Researcher: The target is killer suppression protein HigA from Eubacteriales: MYIIFKDKKLEKTCLNQRRLIQKLGPENGRKMIQRLDSLRAADSLGIMLEFRIGGCHLLKEDRKGTCGLFLEHPYRLIIEPVWDVEPEDISQVNYYEVTVIRVLEVIDYHGN

The starting nanobody, numbered sequentially like the target, is: EVQLVESGGGLVQAGGSLRLSCVASGITISLAYLAWYRQPPGNERDWVATINVDEIQYADSVKGRFTVSRDNAKNTLYLQMNSLEPEDTATYYCWDEENKIWGQGTLVTVSS

Co-folded model of the target and the binder:
């Protein structure tokens, strides 16, 4: 898929392996590289979700409409689909049509 | 409907071993993001281990002593606990990240 980033700072960090490792540490940096490679290789977000590549799953509640991928616990990579036209009902979308995603953030996700 | 049922808890002497089971229904365990958590008496739930398709991670406090495995035919997640210490005394819970479902818990007591 084609990957865009929430902002230029995040793009600069994610496009440089040394910066990723410096920012996230060696283990999270390596996993982040692996997740970005998997996202680039996948034909659609539907494929990522169906096969749970990198643990890709839909998020609920305050993060509804985004996806989480697992890094080293407790960290998550948060992404969202990029729509040509925003869907009226996010529960009725075809994720196999999503070929562009936006990287939003890496968060410290506690299992509460 | 997703359900998780833990078993195998009990009283064990320090240095001993125990194997916990988490039987799942309503999900396919080979595709699930599952975790073990534990709650020591009077404390918060702490992360123990996570399994995500082919990836397993452990908390530093249990590395080398605890092993996660699964039996896909029985739809069951295991936690093998070796070299148990009194500090391992807790109620152990199975957790499904995607569905936000806890099991009922199984009590492990490690006597000195």
């Amino acid at each position: 898929m084609y990957i865009i980033f929430k902002d230029k700072k995040l793009e600069k960090t994610c496009l440089n392996q040394r910066r990723l490792i410096q920012k996230l540490g060696p283990e999270n940096g390596r996993k982040m590289i692996q997740r970005l490679d998997s996202l680039r290789a996948a034909d659609s977000l539907g494929i990522m979700l169906e096969f749970r590549i990198g643990g890709c799953h839909l998020l609920k509640e305050d993060r509804k409409g985004t996806c989480g991928l697992f890094l080293e616990h407790p960290y998550r990579l948060i992404i969202e689909p990029v729509w040509d036209v925003e869907p009226e009902d996010i529960s009725q979308v075809n994720y196999y049509e999503v070929t562009v995603i936006r990287v939003l953030e890496v968060i410290d996700y506690h299992g509460n | 409907e997703v359900q998780l049922v833990e078993s195998g808890g009990g009283l064990v002497q320090a240095g001993g071993s125990l194997r916990l089971s988490c039987v799942a229904s309503g999900i396919t365990i080979s595709l699930a993001y599952l975790a073990w958590y534990r709650q020591p008496p009077g404390n918060e739930r702490d992360w123990v281990a996570t399994i995500n398709v082919d990836e397993i991670q452990y908390a530093d406090s249990v590395k080398g002593r605890f092993t996660v495995s699964r039996d896909n035919a029985k739809n069951t997640l295991y936690l093998q606990m070796n070299s148990l210490e009194p500090e391992d005394t807790a109620t152990y819970y199975c957790w499904d990240e995607e569905n936000k479902i806890w099991g009922q818990g199984t009590l492990v007591t490690v006597s000195s």

Modeller: Every structure and binding outcome here is predicted from a modelled interface, not measured.

Researcher: The binder's Lys100 in CDR3 hydrogen-bonds to target Tyr109. Will the target be bound less tightly with tyrosine in place of Lys100?

Modeller: Yes, less tightly, by prediction. No reliable pose emerges, so the new contacts are unknown, but an aromatic ring may fit poorly here. The starting design remains our reference, the best so far.

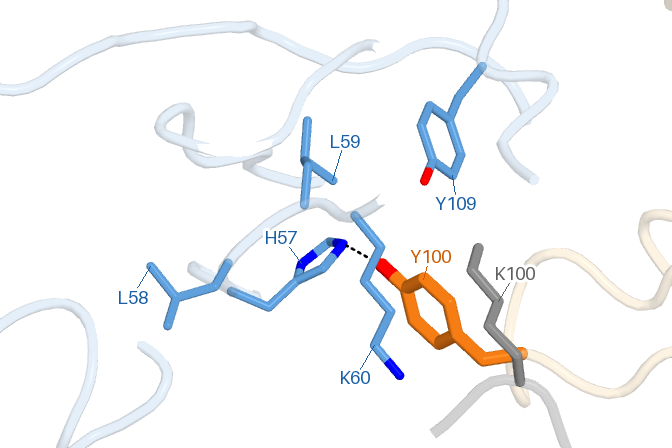
Tyrosine (orange) in place of binder Lys100 (gray), with target residues including Lys60 and Tyr109 in blue. Throughout, dashed lines are the polar contacts of just the one model drawn; a bond that most other predictions lack is treated as absent in the text.

Researcher: In CDR3, Glu97 and Glu98 form salt bridges with target Arg76 and Arg52 respectively, while Asn99 grazes target Lys60. Is binding enhanced by proline, asparagine and methionine in their respective places?

Modeller: No, predicted binding is diminished. There is no trustworthy pose; losing both acids is a plausible cause, though the replacements cannot be separated.

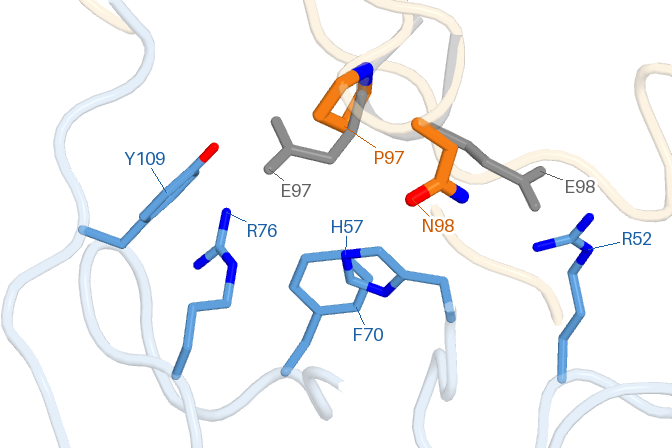
Proline and asparagine in place of binder Glu97 and Glu98, laid onto the earlier pose near target Arg52 and Arg76.

Researcher: In CDR1, Leu31's backbone hydrogen-bonds to target Arg52, and Tyr33 rests against target Phe70. Glu55 in CDR2 pairs with target Lys31 and Arg35. Does glutamine in place of Leu31 and Glu55, with tryptophan in place of Tyr33, leave binding unchanged?

Modeller: No, computed binding goes down, and the pose is uncertain. Tryptophan may be too bulky, or the salt bridges may be missed.

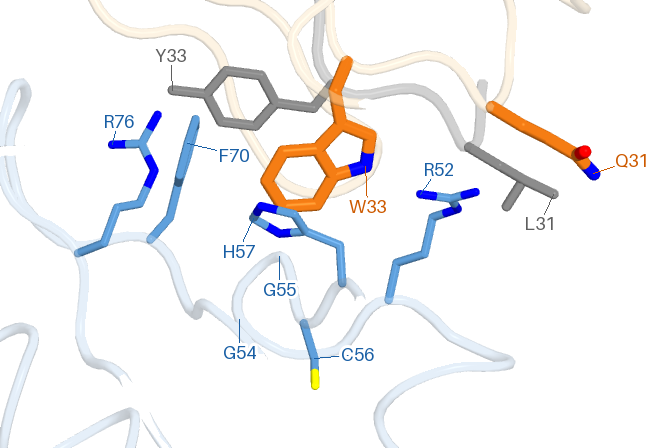
Glutamine and tryptophan in place of binder Leu31 and Tyr33, near target Arg52, His57 and Phe70.

Researcher: Binder Val53 also touches target Arg52. If isoleucine in place of Val53 and aspartate in place of Leu31 and Tyr33 were the only differences, would binding remain the same?

Modeller: No, it is predicted to decrease. Without a dependable pose, I can only suggest that a charged aspartate suits the ring of target Phe70 poorly.

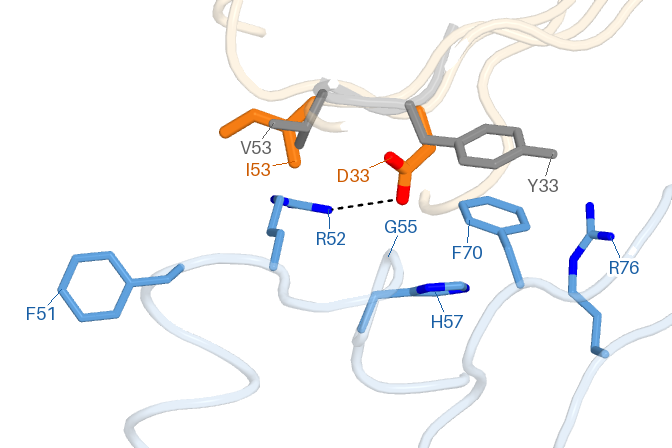
Aspartate and isoleucine in place of binder Tyr33 and Val53, near target Phe51, Arg52 and Phe70.

Researcher: Asn52 in CDR2 lies against target Phe70, and binder Lys100 still bonds to target Tyr109. Where does a variant with isoleucine in place of Asn52 and arginine in place of Lys100 stand?

Modeller: Far ahead in predicted binding, so it becomes the reference. Ile52 offers Phe70 a nonpolar surface. Arg100 keeps the Tyr109 bond, forms a salt bridge with target Glu61, and both touches target Asn112 and bonds to its backbone. Binder Tyr33 gains hydrogen bonds to target Arg52 and Cys56, while binder Glu98 loses its backbone bond to target Lys60. Either replacement could account for the gain.

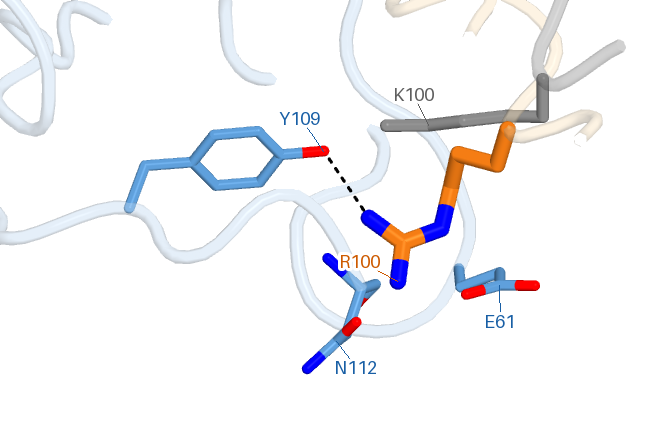
Arginine in place of binder Lys100, with target Glu61, Tyr109 and Asn112.

Researcher: Binder Leu31 and Glu98 engage target Arg52, and Ile52 meets target Phe70. Will the target be bound less tightly with tryptophan in place of Leu31 and Ile52, and glutamine in place of Glu98?

Modeller: Yes, far less tightly in the prediction, with no settled pose. The large rings may crowd the interface, and glutamine cannot keep the salt bridge.

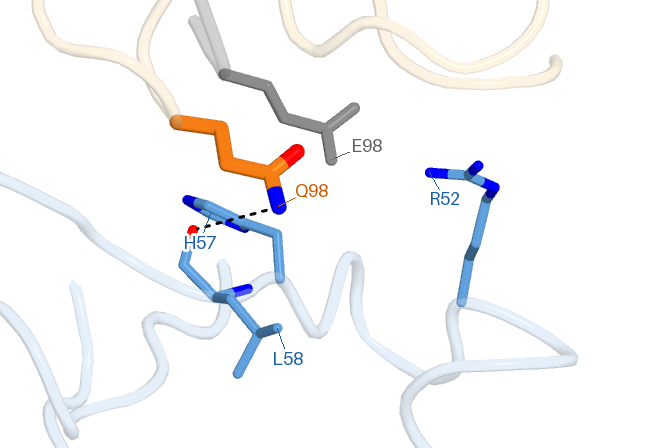
Glutamine in place of binder Glu98, with target Arg52, His57 and Leu58.

Researcher: Thr50 in CDR2 only brushes target Phe70, while Arg100 reaches target Glu61, Tyr109 and Asn112. Is binding enhanced by aspartate in place of Thr50 and tryptophan in place of Arg100?

Modeller: No, modelled binding is greatly diminished, and the binder cannot be placed reliably. A charge beside Phe70, another aromatic at position 100, or both could be responsible.

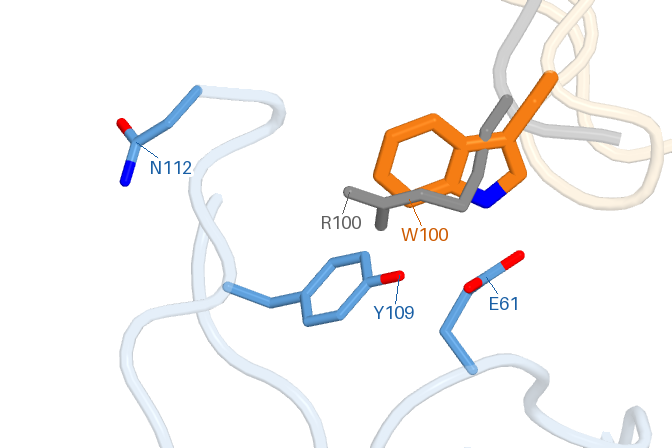
Tryptophan in place of binder Arg100, with target Glu61, Tyr109 and Asn112.

Researcher: Binder Tyr33 now nestles against target Arg52, Gly55, His57 and Phe70, making hydrogen bonds too. Does glutamate in its place leave binding unchanged?

Modeller: No, predicted binding goes down sharply. No convincing pose appears. Despite the nearby arginine, this patch probably disfavors a charge that would be partly shielded from water.

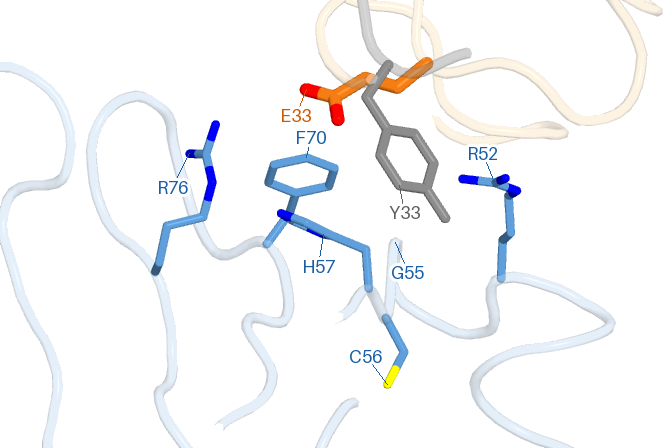
Glutamate in place of binder Tyr33, near target Arg52, His57 and Phe70.

Researcher: Binder Leu31 bonds to target Arg52, Glu97 contacts target Phe70, Arg76 and Tyr109, and Asn99 bonds to target Lys60. With only threonine, glutamine and aspartate in their respective places, would binding remain the same?

Modeller: No, it is expected to decrease. Thr31 keeps the backbone bond, but Gln97 retains only Phe70, and Asp99 makes no lasting contact. The lost Arg76 salt bridge may matter, though it is not isolated here.

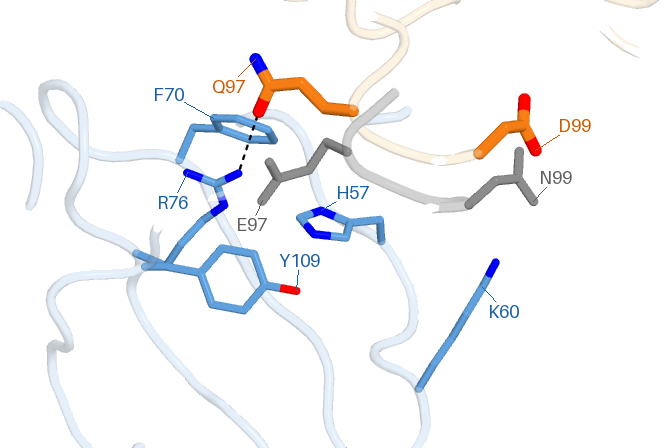
Glutamine and aspartate in place of binder Glu97 and Asn99, near target Lys60, Phe70 and Arg76.

Researcher: Binder Tyr33's hydrogen bonds go to target Arg52 and the backbone of Gly55 and Cys56. Where does a variant with proline in place of Tyr33 stand?

Modeller: Far ahead in computed binding, making it the new reference. Pro33 touches Arg52 and Phe70 without those bonds. Binder Thr50 now packs against Phe70, and Ile52 reaches target Gly54 and Gly55, although binder Leu31 and Asn99 lose their hydrogen bonds. A smaller nonpolar residue may let CDR2 settle closer.

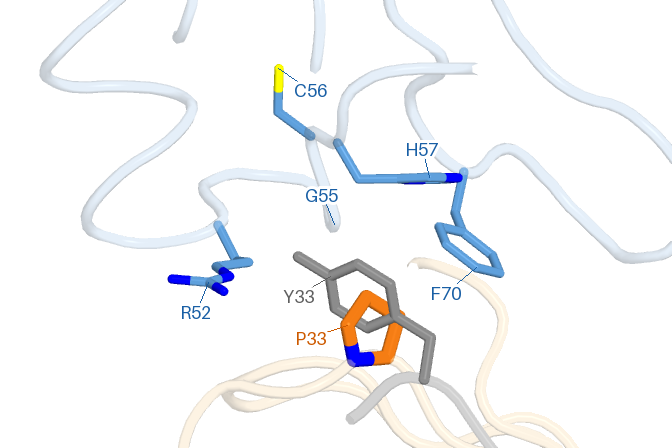
Proline in place of binder Tyr33, near target Arg52, Gly55 and Phe70.

Researcher: Will the target be bound less tightly with arginine in place of that Pro33, which sits against target Arg52 and Phe70?

Modeller: Yes, much less tightly, as modelled. Arg33 touches target His57 and Phe70 but brings its positive charge close to Arg52, probably causing repulsion. Binder Glu97 and Glu98 also lose contact with His57.

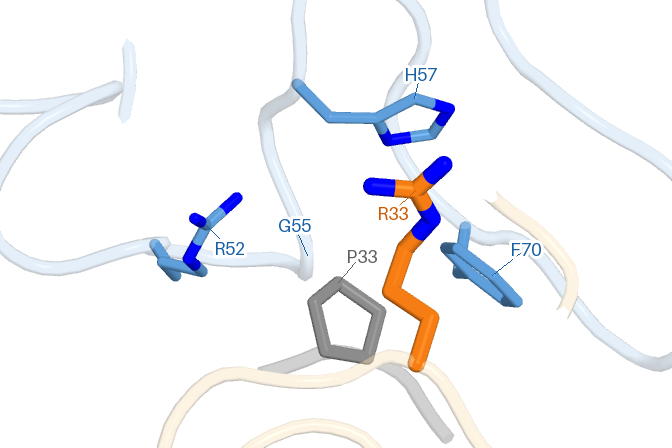
Arginine in place of binder Pro33, near target Arg52, His57 and Phe70.

Researcher: Binder Glu97 pairs with target Arg76 amid His57, Phe70 and Tyr109. Is binding enhanced by lysine in place of Glu97?

Modeller: No, predicted binding is severely diminished. The pose is unresolved, but this lone charge reversal suggests that Arg76 favors an acidic partner.

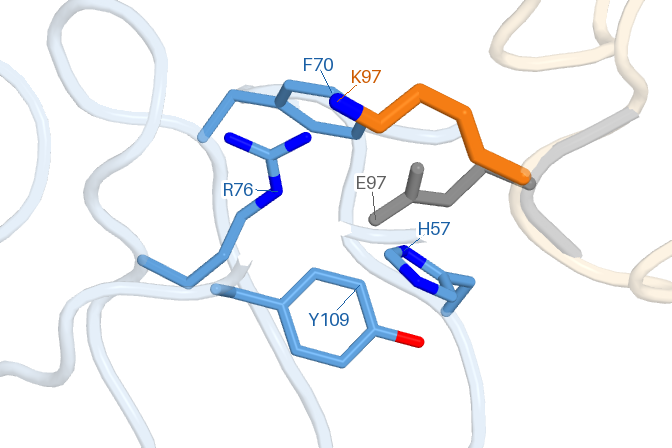
Lysine in place of binder Glu97, laid onto the earlier pose near target Phe70, Arg76 and Tyr109.

Researcher: Binder Leu31 now just skims target Glu50, Phe51 and Arg52. Does glutamate in its place leave binding unchanged?

Modeller: No, computed binding goes down. Glu31 merely grazes Arg52, forming no salt bridge. Binder Ile52 loses target Gly54, while Arg100 regains a bridge to target Glu61 that had lapsed. These mixed changes do not clearly explain the decline.

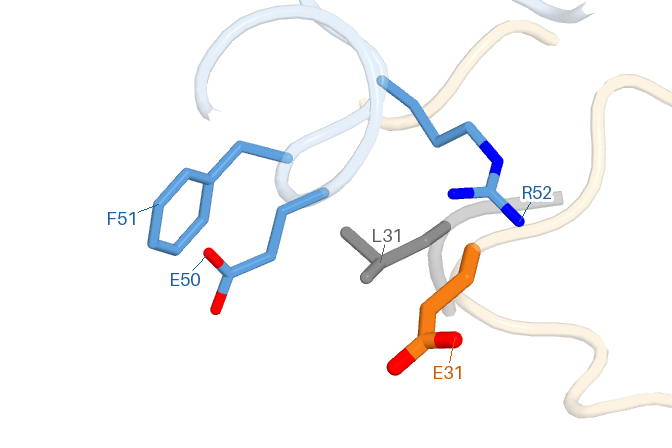
Glutamate in place of binder Leu31, with target Glu50, Phe51 and Arg52.

Researcher: In CDR3, Trp95 touches target Gly111, and Glu98 pairs with target Arg52 beside His57. If threonine in place of Trp95 and tyrosine in place of Glu98 were the only differences, would binding remain the same?

Modeller: No, a large decrease is predicted. Thr95 has no stable contact, and Tyr98 keeps His57 without the salt bridge. CDR2 also loses packing at Thr50 and Ile52, so either replacement may disturb how the binder sits.

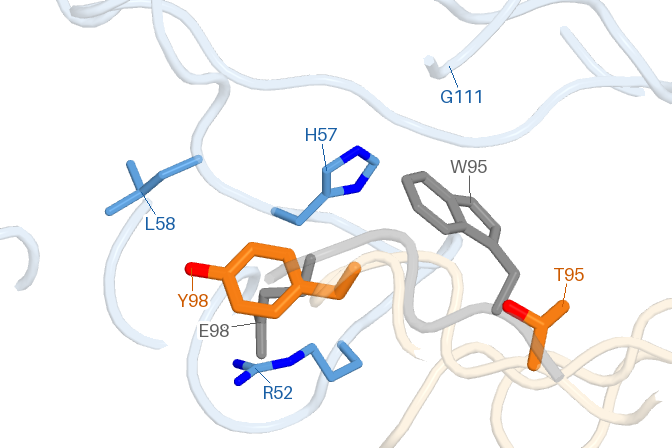
Threonine and tyrosine in place of binder Trp95 and Glu98, near target Arg52, His57 and Gly111.

Researcher: Binder Pro33 touches target Arg52 and Phe70, Val53 touches that same arginine, and Asp54 has no steady partner. Where does a variant with leucine, proline and glycine in their respective places stand?

Modeller: Ahead in predicted binding, and it becomes the reference. Leu33 spans target Arg52, Gly55, His57 and Phe70, Pro53 keeps the Arg52 contact, and binder Gly54 stays unengaged. Leucine's broader nonpolar contact may help, but so might a reshaped CDR2.

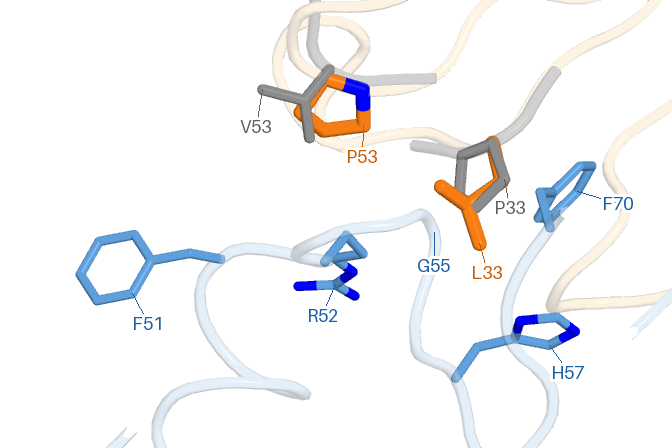
Leucine and proline in place of binder Pro33 and Val53, near target Arg52, His57 and Phe70.

Researcher: Besides those Leu33 contacts, Gln57 in CDR2 touches target Glu72 and bonds to the backbone of Leu71 and His73, while Arg100 now scarcely reaches target Tyr109. Will the target be bound less tightly with proline in place of Leu33, methionine in place of Gln57 and glutamate in place of Arg100?

Modeller: No, about equally tightly by prediction, so the reference stays. Pro33 meets target Arg52, Gly55 and Phe70; Met57 trades the hydrogen bonds for packing against target Lys31 and Phe70; Glu100 brushes target Lys60 and Tyr109. The effects may be small or may cancel.

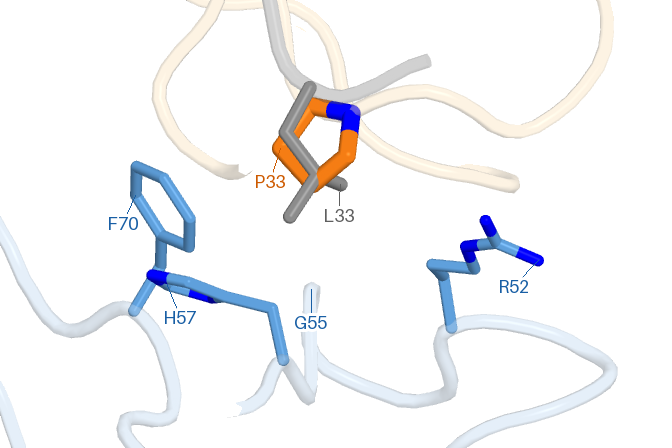
Proline in place of binder Leu33, with target Arg52, Gly55, His57 and Phe70.

Researcher: Which design is best overall?

Modeller: The one carrying Leu33, Ile52, Pro53, Gly54 and Arg100. Its modelled interface is confident, and it is predicted to bind far better than the start: EVQLVESGGGLVQAGGSLRLSCVASGITISLALLAWYRQPPGNERDWVATIIPGEIQYADSVKGRFTVSRDNAKNTLYLQMNSLEPEDTATYYCWDEENRIWGQGTLVTVSS

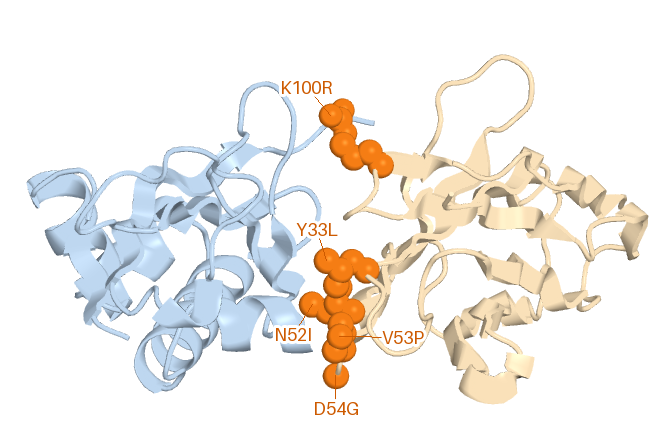
The final complex, with the target pale blue, the binder pale orange and side chains that differ from the start as orange spheres.

Researcher: What does this target want from a binder?

Modeller: The predictions favor nonpolar packing around target Phe70 and Gly55, from leucine or proline at binder position 33 and isoleucine at 52, supported by Thr50. Around that patch they favor acids facing the target's basic residues: Glu97 for Arg76, Glu98 for Arg52, and Glu55 for Lys31 and Arg35. Of these acids, only Glu97 is tested alone. Binder positions 57 and 100 appear more flexible, and a positive charge at 100 does not seem essential.

They disfavor either charge at binder position 33, lysine at 97, glutamate at 31 and aromatic rings at 100. Less certainly, because other replacements come along each time, they also disfavor neutralizing any of those salt-bridging acids.